# Mutating a nanobody against a mycobacterial terminase

The target was a terminase from a Mycobacterium species: MTSVAREIFDRHAKRISAEGRWGAVDHDMLAAYAEACEIYLACKEAVDEYGVLIPGRTTSSERVKNPALVPLNQAREAMRRLALTVPLVDHKAAGERADWDRFLEEIS

The starting nanobody, numbered sequentially along its chain: QVQLQESGGGLVQPGGSLRLSCAASGDILEFKSMGWYRQSPGKQRELVATIIRSRFTLHVYSVKGRFTISRENAKNAWYLQMNSLKPEDTGVYYCHAKDENGRESWGQGTQVTVSS

Predicted complex (target, then binder):
């Protein structure tokens, strides 16, 4: 696990442990979640820096989709599924949509 | 302040190969992204390839399948392997890095010339 994914994992592990749920969550799925987050961030930065369309193979104004868009969407979907599988949050404390919104703000 | 130094440029025939190296004075683990840009005569500097957070590698379509960016943490460096070189690849190649605060560092450039 890379240092960025390790930092994400450790942050959630600390919070989950403080909530008393560490023994009740899937640690392997948390690791997978952290890896998906790192991929998401890298792909998001590629899109933020270079745009959704980039020059194609020619200079005659061909514009093609940024290759980061596919893995960006795949990582986002993986994060959604894994967040539920771990689970990242105690469901009695917050709804699924509120958890997603909070996560996106934290990684901004 | 981090300093970047390119090496490995030169004159090569069409279809040939070159490997560019970028050596950094700072720890490359501190960079959010590291990459290569090039500038052809009469054109603006353009992205060639970049590695972002060690997780995503982007190559522009004009070099996809021919060029490969890589990094080597033990040597504090990253590389551009350029295969199947074409005359349109001629230009000055600059290594580039950006840290977590968005600060950019550029090398001074190395000339790549692809000519018969």
């Amino acid at each position: 696990m890379t240092s960025v994914a390790r930092e994400i994992f450790d942050r959630h592990a600390k919070r989950i442990s403080a909530e008393g749920r560490w023994g009740a969550v899937d640690h392997d799925m948390l690791a997978a979640y952290a890896e998906a987050c790192e991929i998401y961030l890298a792909c998001k930065e590629a899109v933020d820096e270079y745009g959704v369309l980039i020059p194609g193979r020619t200079t005659s104004s061909e514009r093609v989709k940024n290759p980061a868009l596919v893995p960006l969407n795949q990582a986002r979907e993986a994060m959604r599924r894994l967040a539920l599988t771990v689970p990242l949050v105690d469901h009695k404390a917050a709804g699924e949509r509120a958890d997603w919104d909070r996560f996106l703000e934290e990684i901004s | 302040q981090v300093q970047l130094q390119e090496s490995g440029g030169g004159l090569v025939q069409p279809g040939g190969s070159l490997r560019l190296s970028c050596a950094a004075s700072g720890d490359i683990l501190e960079f959010k992204s590291m990459g290569w840009y090039r500038q052809s005569p009469g054109k603006q500097r353009e992205l060639v390839a970049t590695i972002i957070r060690s997780r995503f590698t982007l190559h522009v379509y004009s070099v996809k399948g021919r060029f490969t960016i890589s990094r080597e943490n033990a040597k504090n460096a990253w590389y551009l392997q350029m295969n199947s070189l074409k005359p349109e690849d001629t230009g000055v190649y600059y290594c580039h890095a950006k840290d977590e605060n968005g600060r950019e560092s550029w090398g001074q450039g190395t000339q790549v010339t692809v000519s018969s």

All structures and binding changes here were computed, not measured.

## K32N

With K32N, predicted binding got worse than in the starting design. The binder's Lys32, in CDR1, had rested against target Glu45, and the variant could not be placed reliably. Losing a positive charge beside that glutamate was the likely cost.

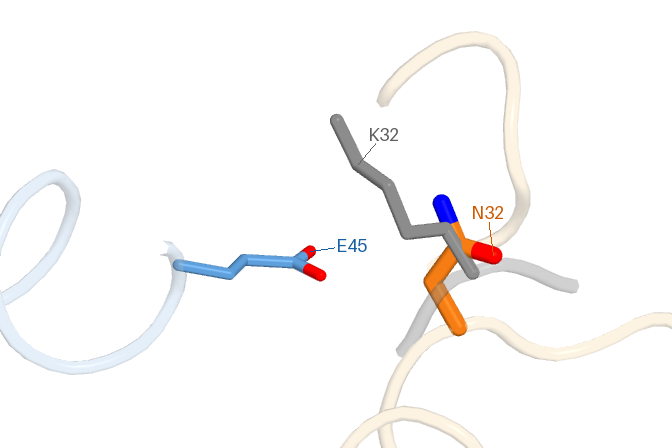
K32N beside target Glu45, with the old side chain gray, the new one orange and the target blue. Each close-up shows one of several predicted models, with close polar atoms joined by dashes; the discussion ignores those that don't recur across predictions.

## R55V

R55V appeared highly favorable to predicted binding and became the running best. In CDR2, Arg55 had formed salt bridges with target Glu35 and Glu38. Valine gave those up but still packed against Glu38 and Ile39, suggesting that a compact hydrophobic group suited this spot better than a long, charged one.

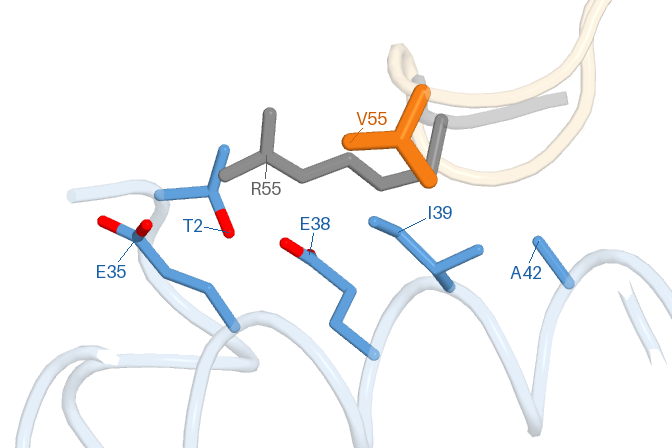
R55V among target Glu35, Glu38 and Ile39.

## I52L

In the modelled complex, I52L sharply reduced affinity. The binder's Ile52 had sat on target Ala42 and Ala46, and leucine left no dependable pose. That flat helical surface may have been sensitive to where the side chain branched.

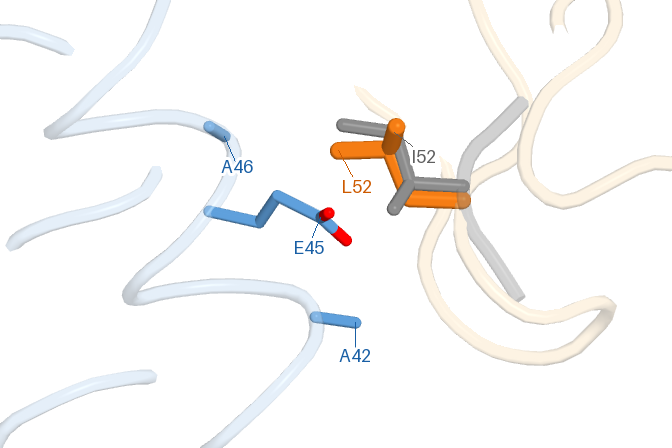
I52L over target Ala42, Glu45 and Ala46.

## R53Y/F56Y/E100R

The R53Y/F56Y/E100R design was predicted to bind more strongly than the running best, and replaced it. Tyr53 lost arginine's salt bridge to target Glu45 but lay across Val4, Glu38, Leu41 and Ala42. Tyr56 kept phenylalanine's contacts with target Cys43, Ala46 and Ala68, reached Pro71, and hydrogen-bonded to the Ala68 backbone. In CDR3, Arg100 paired with target Glu7, where glutamate had had no steady partner.

The binder's Lys32 and Lys98 also gained salt bridges to target Glu45. Each mutation plausibly helped, but their contributions could not be separated.

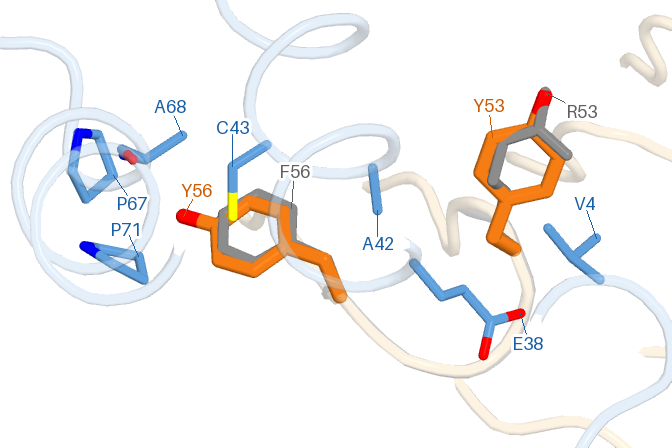
F56Y and R53Y with target Val4, Glu38, Ala42, Ala68 and Pro71.

## I52T/Y56F/L58G

The binder with I52T/Y56F/L58G fell far short of the running best in predicted binding, and no reliable pose emerged. Threonine put a smaller, polar group over the target's alanines, phenylalanine lacked the hydroxyl that bonded to target Ala68, and glycine removed the side chain touching target Tyr50 and Pro67. Any of these could have hurt.

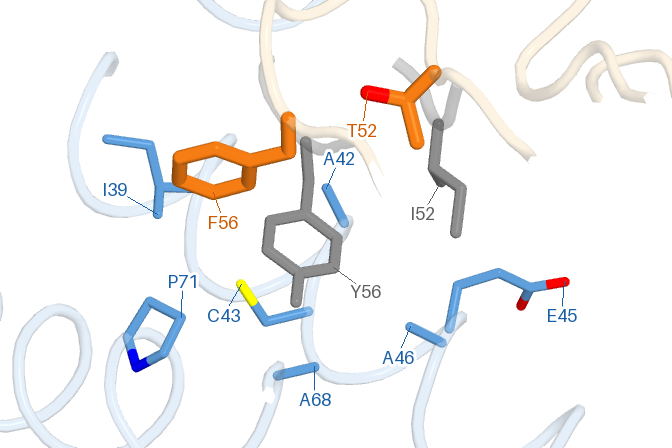
Y56F and I52T laid onto the earlier pose, near target Ala42, Ala46 and Ala68.

## I52L/T57I

The I52L/T57I design's computed affinity dropped steeply. Leu52 touched target Ala42, Glu45 and Ala46 just as isoleucine had, and binder position 57 made no steady contact either way. The contacts did not explain the loss.

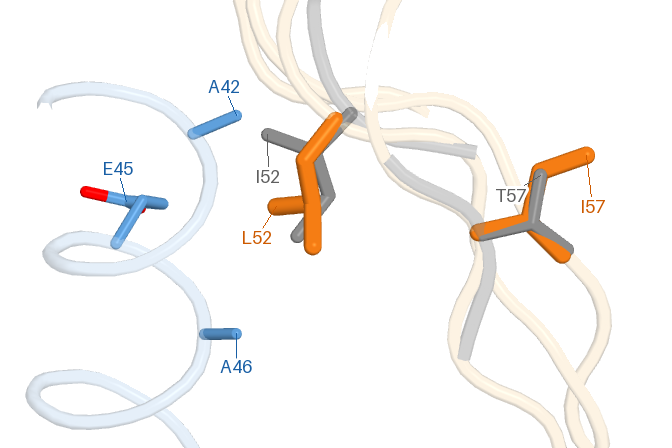
I52L and T57I with target Ala42, Glu45 and Ala46.

## I52L on the newer background

As for I52L alone, predicted binding again got much worse, so the penalty did not require T57I. Leucine kept the same neighbors, but the binder's framework Tyr61 lost hydrogen bonds to target Arg57 and the Lys65 backbone. The altered shape perhaps shifted how the nanobody sat.

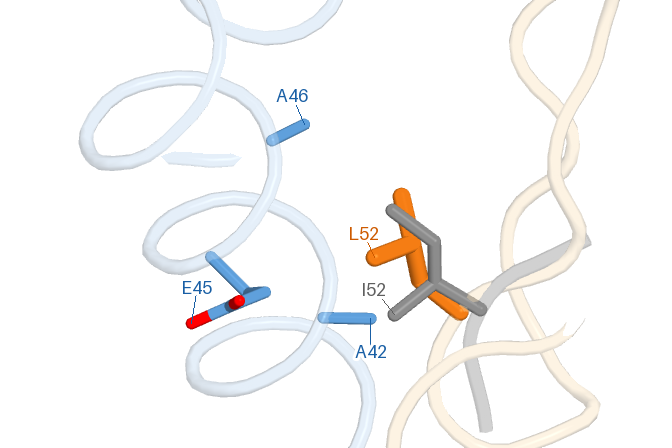
I52L against target Ala42, Glu45 and Ala46.

## I52K/Y56M/L58Y

Placed in the running best, I52K/Y56M/L58Y looked very unfavorable to modelled binding. Without a trustworthy pose, the cause was uncertain. Lysine brought charge to the target's alanine patch, methionine removed the ring and hydroxyl facing target Ala68, and tyrosine added bulk near target Tyr50 and Pro67.

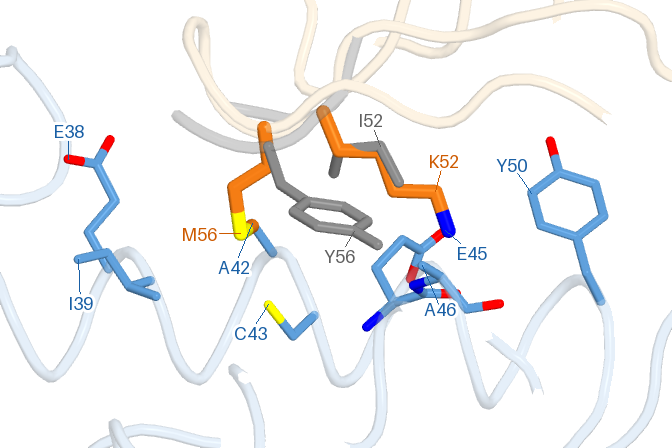
Y56M and I52K laid onto the earlier pose, near target Ala42, Cys43 and Ala46.

## Y53F/L58R

Y53F/L58R was a strongly affinity-reducing change in the prediction, with no settled binding mode. Phenylalanine removed only the hydroxyl from the ring lying by target Val4 and Glu38, while arginine replaced a hydrophobic contact with target Tyr50 and Pro67. The latter was chemically more drastic, but neither was tested alone.

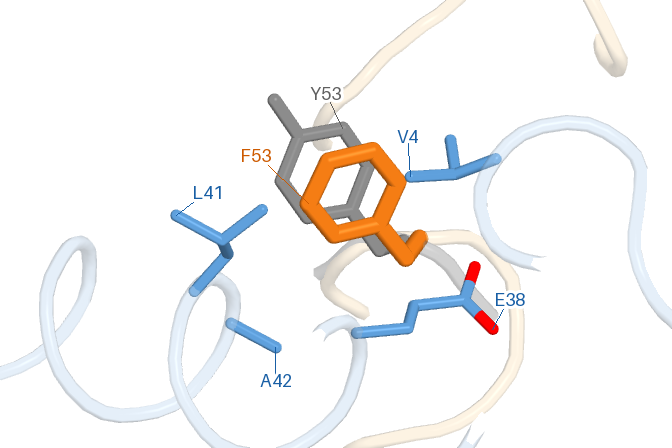
Y53F laid onto the earlier pose, near target Val4, Glu38, Leu41 and Ala42.

## L29R/Y53E/Y56D

On evaluation, L29R/Y53E/Y56D was expected to bind far more weakly than the running best, and it could not be positioned with confidence. The binder's Leu29 had made no steady contact, but both tyrosines had been well packed. Carboxylates there probably sacrificed that packing and added negative charge near an acidic helix.

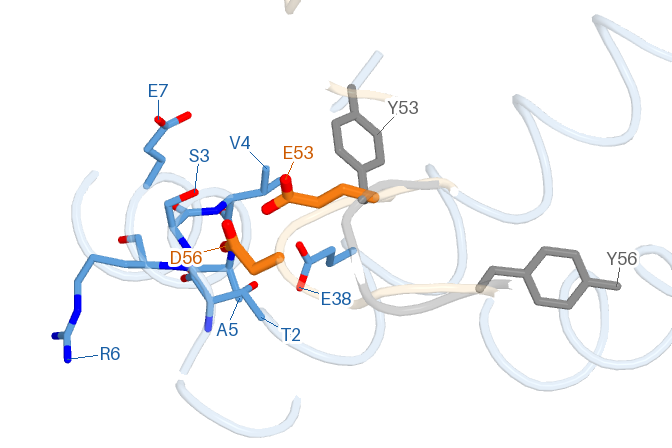
Y56D and Y53E laid onto the earlier pose, with target Val4, Glu7 and Glu38.

## K32I/Y53R/R100S

The binder with K32I/Y53R/R100S badly underperformed the running best in predicted binding. Ile32 only grazed target Glu45, losing lysine's salt bridge, and Ser100 no longer held target Glu7. Arg53 paired with target Glu45 but let go of Val4 and Glu38, while the binder's Lys98 lost its own bridge to Glu45. The new pairing apparently could not cover these losses.

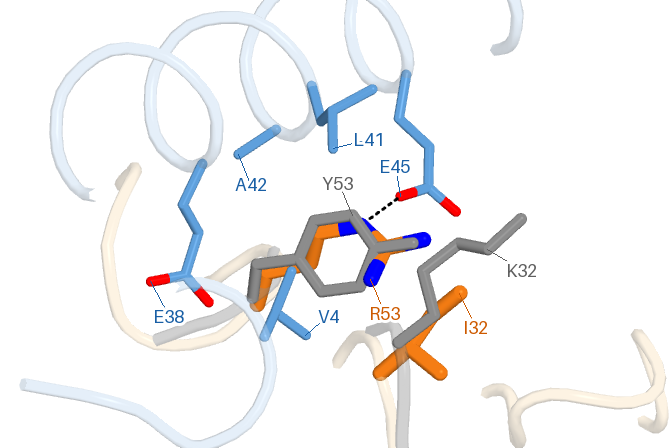
Y53R and K32I with target Val4, Glu38, Leu41 and Glu45.

## L29I/T50R/R100Q

Modelled affinity decreased greatly with L29I/T50R/R100Q, and the pose was unresolved. The binder's Thr50 had nestled against target Tyr50, where arginine may have been too large. Gln100 also lacked the charge that had paired with target Glu7.

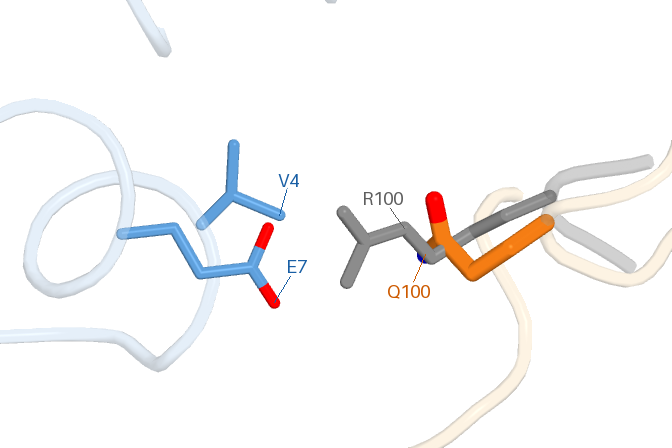
R100Q laid onto the earlier pose, near target Val4 and Glu7.

## T50R/L58I/R100Y

With T50R/L58I/R100Y, predicted binding got much worse, again without a convincing pose. The binder's Thr50 and Leu58 had both touched target Tyr50, so the design probably disturbed packing around that ring besides removing the charge facing target Glu7.

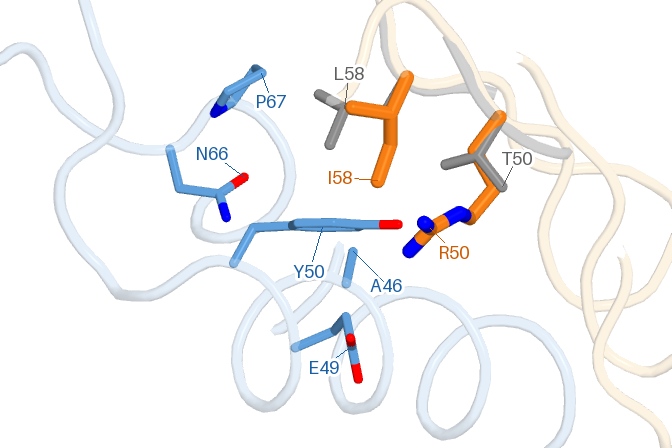
L58I and T50R laid onto the earlier pose, near target Glu49, Tyr50 and Pro67.

## L29S

L29S seemed inconsequential for predicted binding and was not kept. Neither leucine nor serine made steady contact with the target, consistent with a CDR1 position outside the interface.

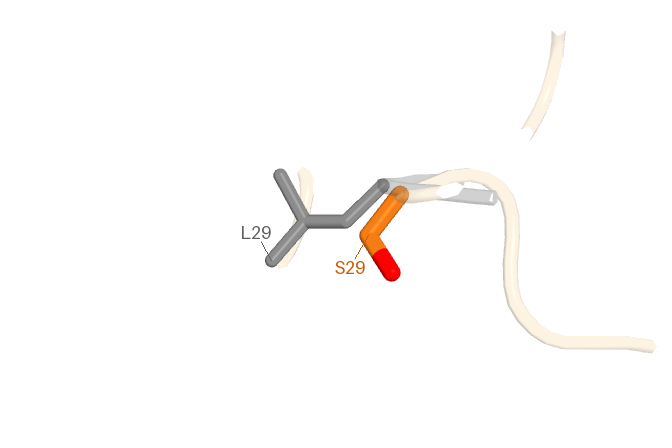
L29S, with no target residue close enough to draw.

## S33I/I52L/T57I

In the computed complex, S33I/I52L/T57I enhanced affinity and became the running best. Ser33 had had no steady partner, whereas Ile33 packed against target Glu45 and Glu49, presumably along their aliphatic stems. Leu52 kept isoleucine's contacts, and Ile57 stayed off the interface. Target Tyr50 now hydrogen-bonded to binder Thr50 instead of Tyr37, and lost touch with binder Leu58.

Since I52L/T57I had fared very poorly on this same background, S33I made the difference. Whether the other two mutations helped once Ile33 was present remained unknown.

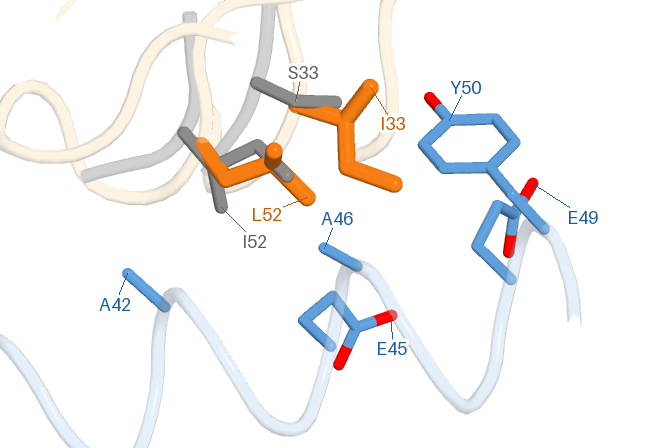
I52L and S33I with target Ala42, Glu45, Ala46 and Glu49.

## I33L/Y53L

The I33L/Y53L design was predicted to bind more weakly than the running best. Leu33 retained target Glu49 but lost Glu45, and Leu53 retained target Leu41 and Ala42 but lost Val4 and Glu45. Hydrophobicity alone seemed insufficient without matching shape and reach.

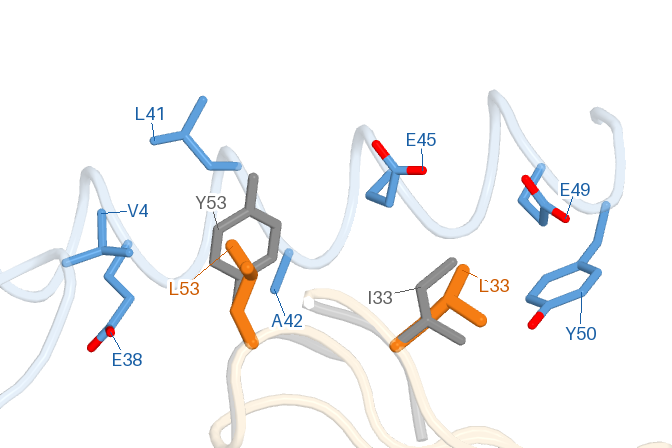
Y53L and I33L with target Val4, Leu41, Glu45 and Glu49.

## I33K/Y56F

The binder with I33K/Y56F trailed far behind the running best in modelled binding, and no reliable pose was found. Lysine might have been expected to suit target Glu45 and Glu49, but it may have spoiled isoleucine's fit against them. Phenylalanine's inability to hydrogen-bond to target Ala68 was another possible cause.

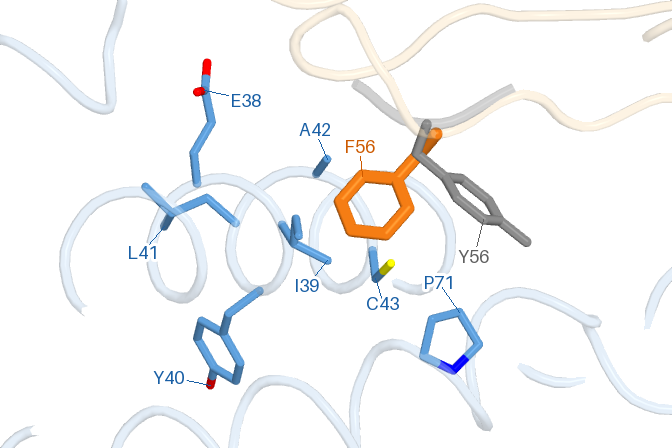
Y56F laid onto the earlier pose, near target Ala42, Cys43 and Pro71.

## E30N/S54E

Predicted affinity increased with E30N/S54E, which became the running best. Ser54 had made no steady contact, but Glu54 packed against target Thr2 and hydrogen-bonded to both the side chain and backbone of Ser3. Its own backbone bonded to target Glu38, although this left like charges close together. Binder position 30 stayed off the target, making Glu54 the likelier contributor, though it was not tested alone.

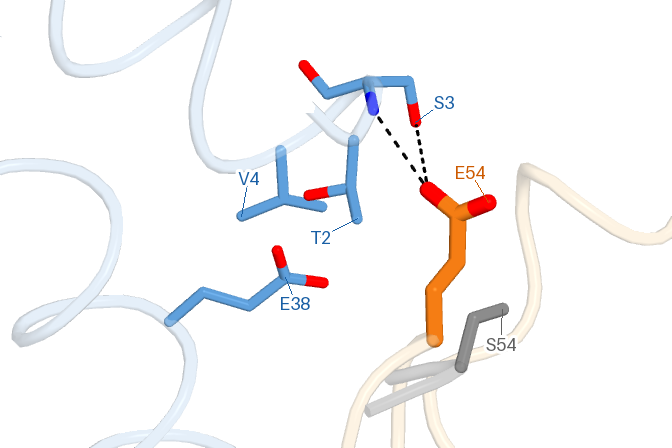
S54E with target Thr2, Ser3, Val4 and Glu38.

## I33L/T50N/R100A

When it came to I33L/T50N/R100A, computed binding got far worse, and the pose became uncertain. The mutations reshaped the side chain against target Glu45 and Glu49, replaced the threonine bonded to target Tyr50, and removed the charge paired with target Glu7. The loss could not be assigned to any one of them.

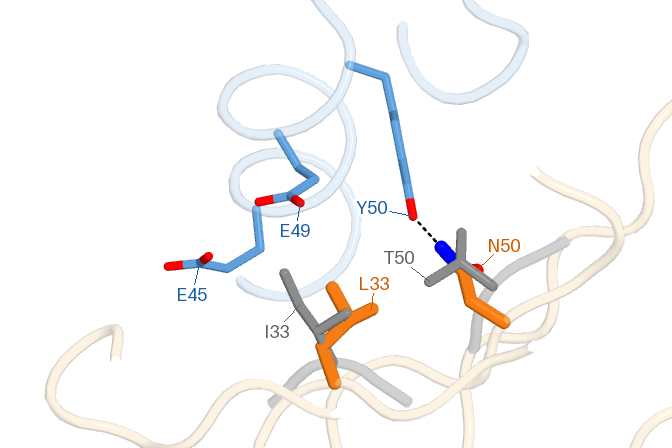
I33L and T50N with target Glu45, Glu49 and Tyr50.

## The final design

The best design carried E30N/S33I/I52L/R53Y/S54E/R55V/F56Y/T57I/E100R. Its interface was confidently modelled, and its predicted binding was far better than at the start.

Its sequence: QVQLQESGGGLVQPGGSLRLSCAASGDILNFKIMGWYRQSPGKQRELVATILYEVYILHVYSVKGRFTISRENAKNAWYLQMNSLKPEDTGVYYCHAKDRNGRESWGQGTQVTVSS

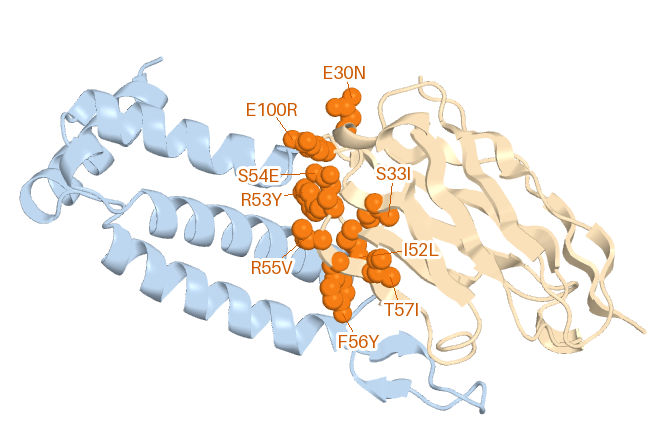
The final complex, with the target pale blue, the binder pale orange and the mutated side chains as orange spheres.

## What the predictions favored

The predictions favored a largely hydrophobic CDR2 against the target helix running from Glu38 to Tyr50. That meant a compact valine at binder position 55, a tyrosine at 53 reaching target Val4, and a tyrosine at 56 bonding to the backbone of target Ala68. Position 52 suited an aliphatic residue, but leucine was tolerated only alongside Ile33. The binder's Thr50 and Leu47 held target Tyr50, Leu58 covered target Pro67, and framework Tyr61 lay against target Ile54 and Val64.

Around that core, the favored binder had Ile33 against target Glu45 and Glu49, and Glu54 bonding to target Ser3. Its Lys32, Lys98 and Arg100 met target Glu45, Glu49 and Glu7, respectively.

The predictions argued against removing the positive charges at binder positions 32 and 100, replacing either CDR2 tyrosine, or introducing charge at 33, 50, 52, 56 or 58. Most of those warnings came from combined mutations, so they were less certain for any single position.